Client: The target is a three-helix bundle dimerization domain-containing protein from Nocardia.

Target sequence: MHSPVTSVRPTDLALDQAVALHAAAVRLEDEFDGLVADEAIEQSLRSAYEHVAEHATIDNFLPLLAERYTREWLYALVGQHSDRT

Starting minibinder: SDEFKEEKKANFDKFEGDLVAQFRAQMRKASSGAARERVMLAFYEALEFVPEEKRPEVIRKAMQ

Folding the sequences together gives this model.
Amino acid sequence: MHSPVTSVRPTDLALDQAVALHAAAVRLEDEFDGLVADEAIEQSLRSAYEHVAEHATIDNFLPLLAERYTREWLYALVGQHSDRT
Amino acid sequence: SDEFKEEKKANFDKFEGDLVAQFRAQMRKASSGAARERVMLAFYEALEFVPEEKRPEVIRKAMQ
């Protein structure tokens, strides 16, 4: 059982996830610079992570999966905007 | 829209490269058999997001 717990608050586990999410945010912010505000990217990434983590069995690549979902969403957002203009 | 589809294709290639790099990094950091097994299982699960035709190459690069 590795629900958000080991029997102790898993600080290292949470820190590793936070570090990975920060790196993912930097990559997305670089990729969508000038297209989507950094804060919107960070909020979307956090939301995607929380969603994938809710249903996950193994968390090793959850930040990467969250990044992929966020990138797909950002592509759709930017493409939708282009279609309307 | 065709540009959008091409960027989604590029996104898949980037995901593959990032997955391989992160797998290798996590395997290097894993200090126990259980930790390594966990990384292996997570990698197998993540392969579902890699196009089926590219999975052999991704596996090969990860296991180098």

Consultant: Every structure and binding outcome here is a computational prediction, not an assay result.

Client: What does V39→Y do in the binder's second helix?

Consultant: The modelled interaction gets much weaker. Valine only grazes the target's N60 and F61, and with tyrosine no reliable binding arrangement emerges. The ring is probably too large for that space, so V39 stays.

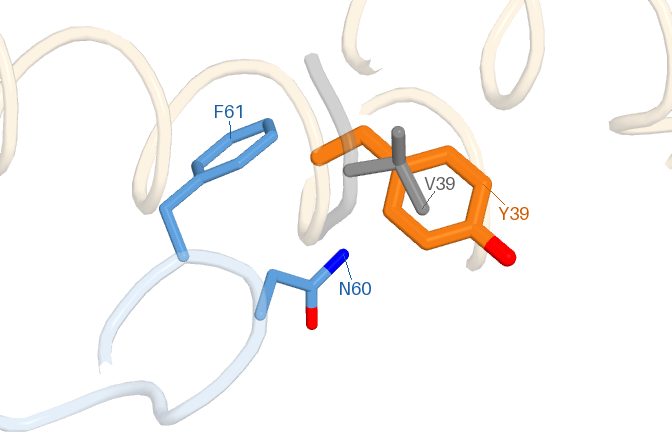
V39→Y beside target N60 and F61, with the old side chain gray, the new one orange and target residues blue. The close-ups each come from a single predicted structure, whose polar contacts are dashed; only those that persist from model to model count as bonds in the text.

Client: And F15→Y, in the first helix?

Consultant: It greatly weakens the modelled interaction. Phenylalanine rests against the target's L64, L65 and R68, whereas this candidate cannot be placed with confidence. Tyrosine adds only a hydroxyl, which may be costly to bury among leucines.

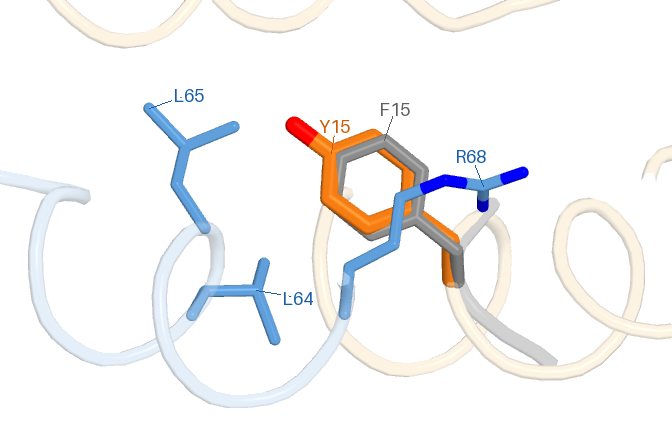
F15→Y laid onto the earlier design's pose, with target L64, L65 and R68.

Client: How about N11→R/R38→K/F49→Y, across both helices?

Consultant: The modelled interaction gets stronger, making this the baseline. R11 still lies against the target's R71 and Y75, trading a hydrogen bond to R71 for a salt bridge with E72. K38 preserves the salt bridge to target D59 but loses the hydrogen bond to N60, and Y49 keeps the packing against target L65 and Y69. Binder F4 and E7 lose their contacts. No single replacement can take the credit.

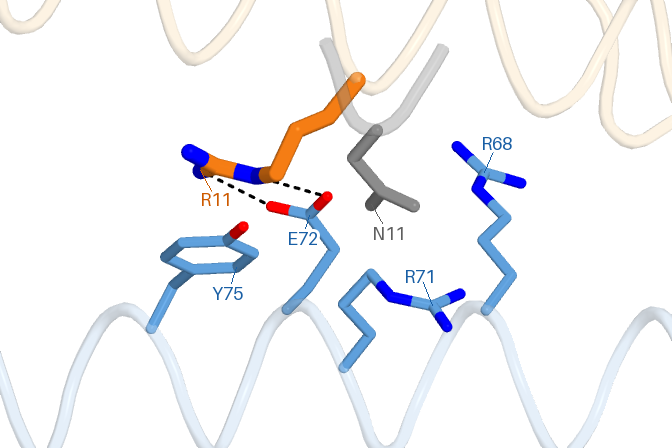
N11→R with target R68, R71, E72 and Y75.

Client: What happens with E45→H, in the second helix?

Consultant: Predicted binding is far weaker. Glutamate hydrogen-bonds to the target's T57 side chain and the loop backbone at T57 and I58. Histidine yields no dependable pose, perhaps because its ring cannot reproduce the carboxylate's bonding pattern.

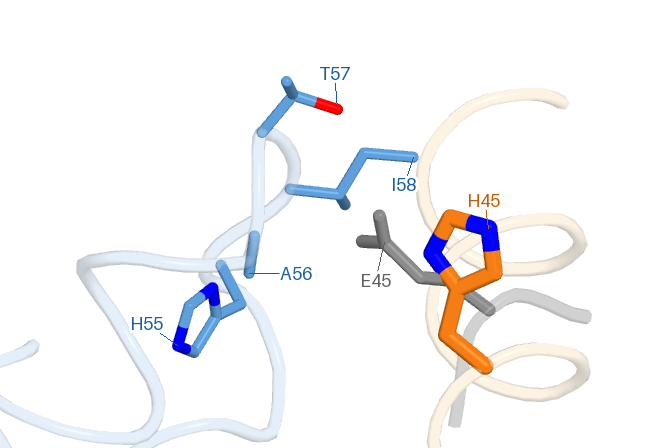
E45→H with target H55, A56, T57 and I58.

Client: And Y49→D, a turn further along?

Consultant: The modelled interaction weakens sharply. Tyrosine covers the target's L65 and Y69, while aspartate leaves the binder's placement uncertain. A short, charged side chain seems ill suited to that hydrophobic patch.

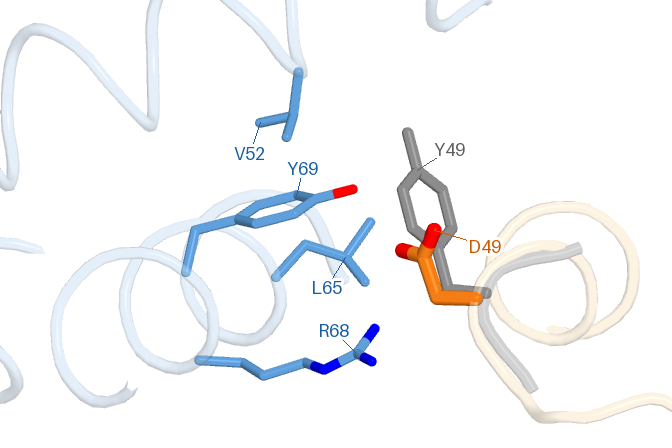
Y49→D laid onto the earlier design's pose, with target V52, L65, R68 and Y69.

Client: How does E45→W fare?

Consultant: It gives a weaker modelled interaction. Tryptophan reaches the target's A56, L62 and L65, but glutamate's hydrogen bonds disappear, as does binder R11's salt bridge. The new packing apparently does not repay those losses.

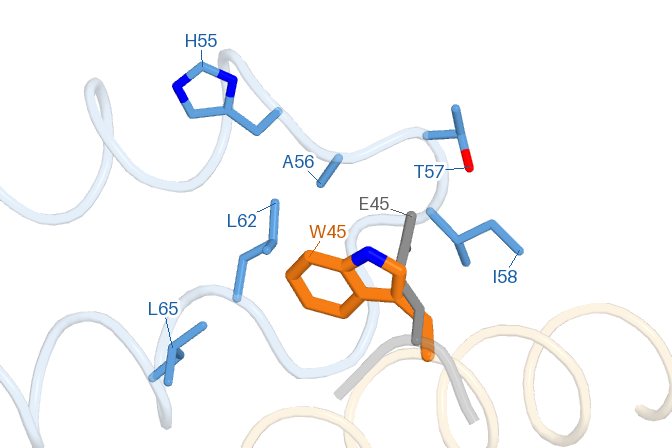
E45→W with target A56, T57, I58, L62 and L65.

Client: What about E45→Y?

Consultant: Here the modelled interaction is much weaker. Tyrosine touches only the target's I58 and makes none of the loop hydrogen bonds. Binder K14 also comes close to target R71, where the like charges may repel. The baseline keeps E45.

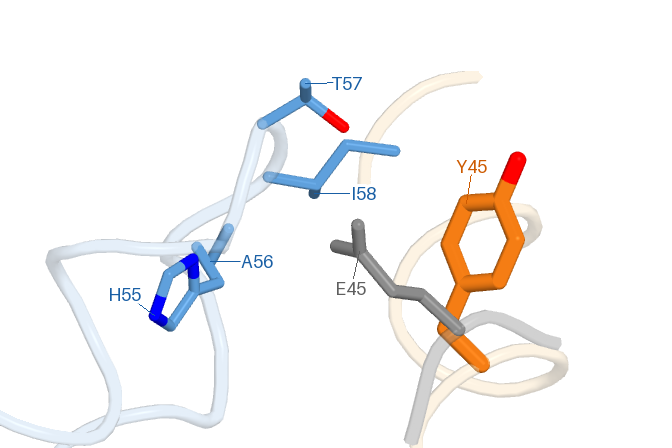
E45→Y with target H55, A56, T57 and I58.

Client: What does F15→Y do on the current baseline?

Consultant: Again, predicted binding gets much weaker. Phenylalanine's packing against target L64, L65 and R68 gives way to an uncertain pose, suggesting the hydroxyl is unwelcome in either background.

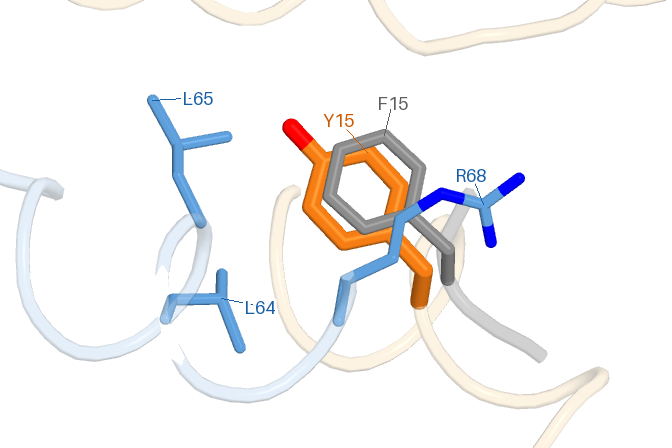
F15→Y with target L64, L65 and R68.

Client: And the candidate R11→M/K38→Y/L41→F?

Consultant: Its modelled interaction is far weaker. M11 still meets the target's R71, E72 and Y75, but cannot form a salt bridge. Y38 loses the bridge to target D59 and only skims I58 and N60, while F41 contacts target I58 as leucine does. The lost charge pairs are a plausible cause, though the replacements are not separated.

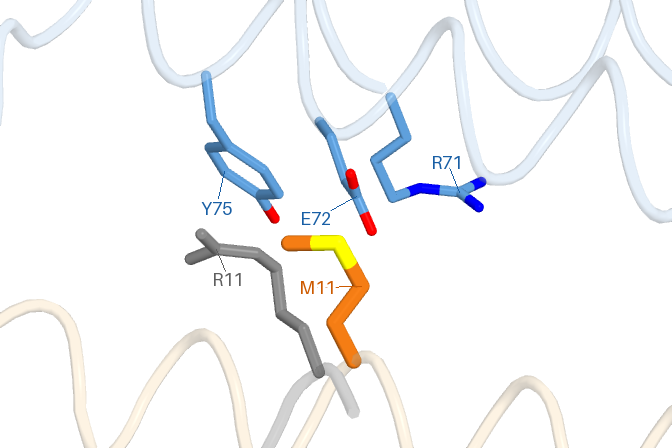
R11→M with target R71, E72 and Y75.

Client: What comes of A46→Y, in the second helix?

Consultant: A much weaker modelled interaction. Alanine's methyl sits against the target's F61, and tyrosine produces no trustworthy pose. There is probably no room for a ring.

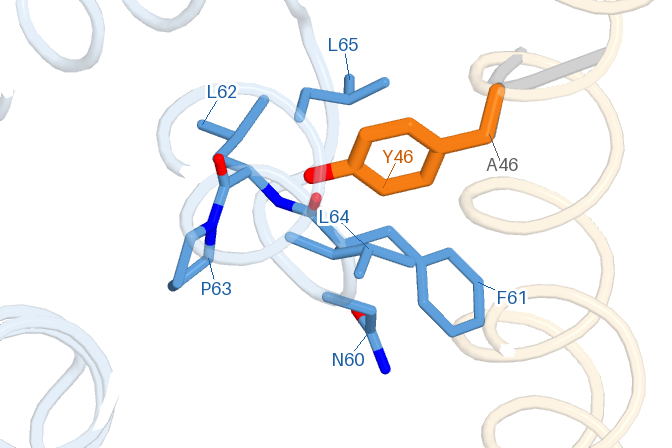
A46→Y laid onto the earlier design's pose, with target N60 through L65.

Client: And A42→G, one turn earlier?

Consultant: The modelled interaction strengthens, and G42 joins the baseline. Alanine contacts the target's I58, N60 and F61, whereas glycine hardly reaches that loop. However, binder F43 now meets target F61, binder K38 hydrogen-bonds to target N60, and binder F12 touches target R68. Removing the methyl may let its neighbours fit more closely, outweighing glycine's usual cost to a helix.

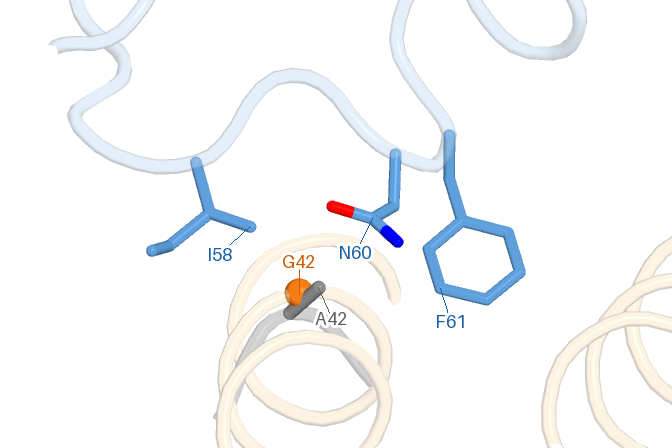
A42→G with target I58, N60 and F61.

Client: What about F12→N, in the first helix?

Consultant: Predicted binding gets stronger, so N12 is carried forward. Where phenylalanine leans on the target's R68, asparagine forms a hydrogen bond, although binder D18 loses contact with target L64. A polar acceptor may suit that arginine better than a ring does.

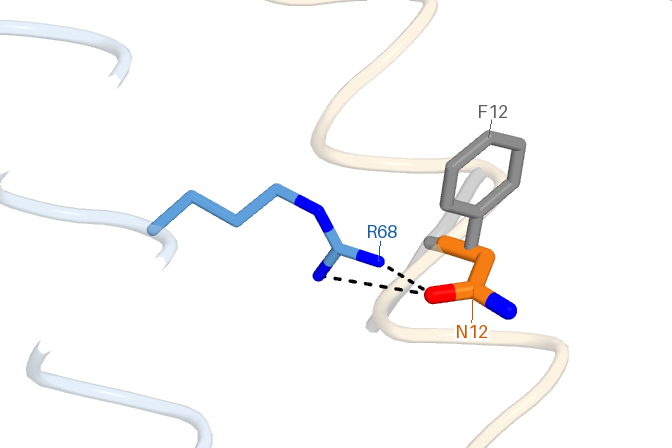
F12→N with target R68.

Client: How does R11→L/Q26→L/K38→F compare?

Consultant: The modelled interaction becomes much weaker. L11 loses the salt bridge to target E72, L26 the hydrogen bonds to target N60, and F38 the polar links to target D59 and N60. The binder shifts, bringing L26 against target L13 and F38 against target R9 and P10. Together, the polar contacts may hold it in register.

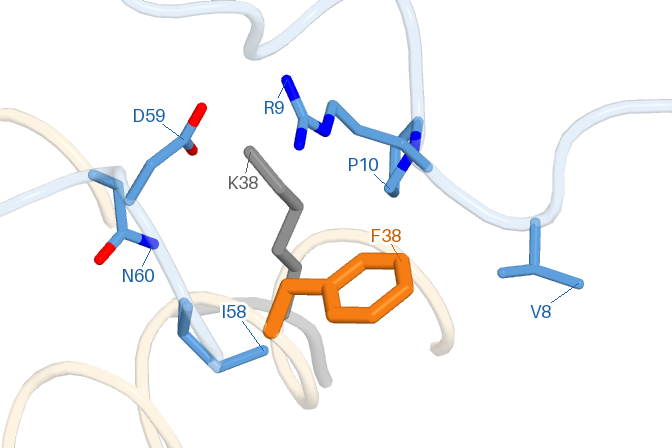
K38→F with target R9, P10, I58, D59 and N60.

Client: And E7→F/Q22→H/Q26→E, all in the first helix?

Consultant: That weakens the modelled interaction. F7 gains contact with target Y75, and H22 keeps glutamine's packing while hydrogen-bonding to the backbone of target N60. But E26 scarcely reaches N60, and binder K38 loses its side-chain bonds to D59 and N60, bonding to N60 through its backbone instead. Glutamate lacks glutamine's hydrogen-bond donor, which may matter, but this candidate does not isolate it.

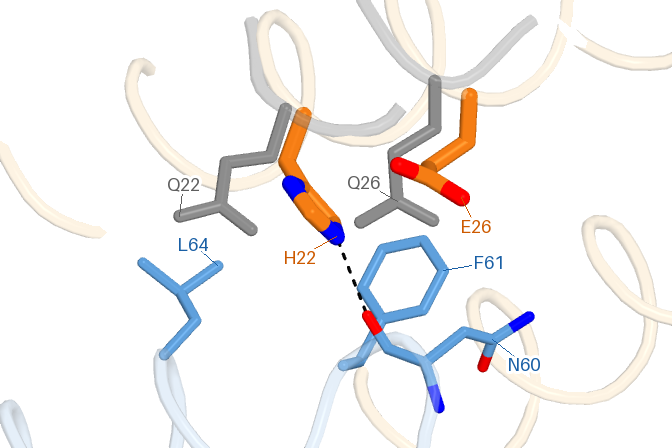
Q22→H/Q26→E with target N60, F61 and L64.

Client: What does A46→G do?

Consultant: Predicted binding weakens greatly. Alanine fits against the target's F61 and L65, while glycine merely brushes L65, and binder E45 loses its packing against target T57. Since tyrosine also fares badly, this spot seems to need a small side chain that still fills the gap.

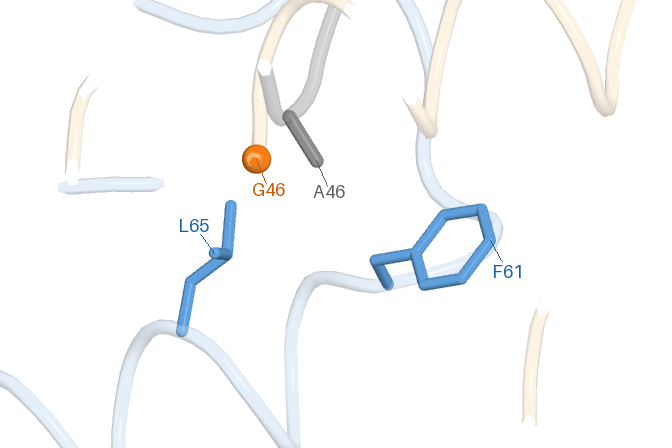
A46→G with target F61 and L65.

Client: And K38→F alone?

Consultant: The modelled interaction gets weaker, so K38 stays. Phenylalanine retains contact with the target's I58 but gives up the salt bridge to D59 and the hydrogen bond to N60. This suggests that lysine's charged tip contributes something packing alone cannot.

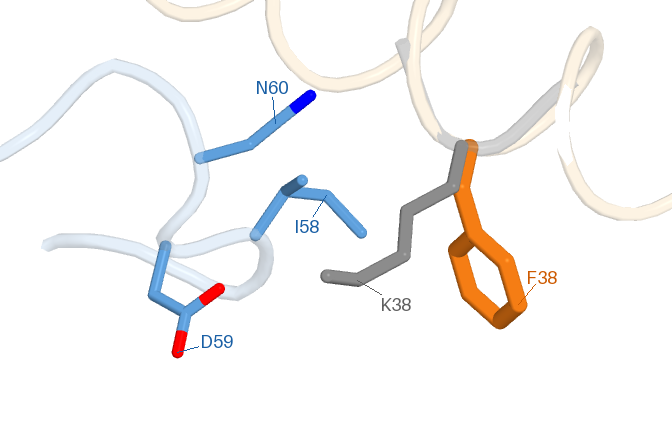
K38→F with target I58, D59 and N60.

Client: Which design comes out best overall?

Consultant: The one carrying N11→R/F12→N/R38→K/A42→G/F49→Y. Its modelled interaction is much stronger than the starting design's, and its interface is predicted with confidence.

Final sequence: SDEFKEEKKARNDKFEGDLVAQFRAQMRKASSGAAREKVMLGFYEALEYVPEEKRPEVIRKAMQ

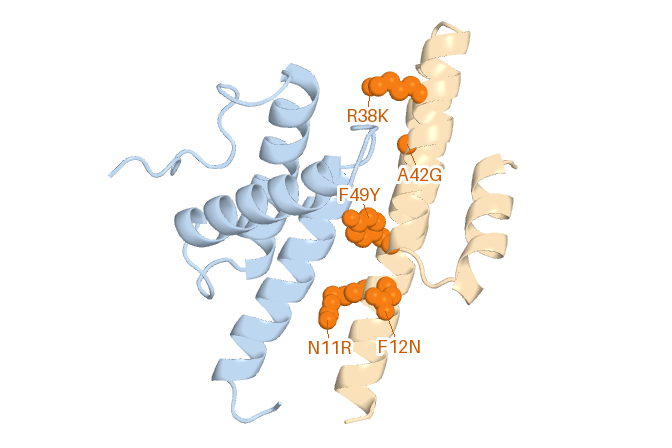
The whole final complex, with the target pale blue, the binder pale orange and side chains that differ from the start as orange spheres.

Client: So what does this target want from a binder?

Consultant: The predictions favor a closely fitted hydrophobic centre. Binder L19, Q22, F23, V39, F43 and A46 surround the target's F61. Binder F15 covers target L64 and L65, L41 meets target I58, and an aromatic residue at 49 lies against target V52 and L65. Size matters near the target's loop, with glycine preferred at binder position 42 and alanine at 46.

Around that centre, they favor matched polar groups: positive side chains at 11 and 38 for the target's E72 and D59, amides at 12 and 26 for its R68 and N60, and glutamate at 45 for its T57 and the adjoining backbone. They argue against tyrosine at 15, 39 or 46, glycine at 46, aspartate at 49, and trading the charged side chains at 38 and 45 for rings.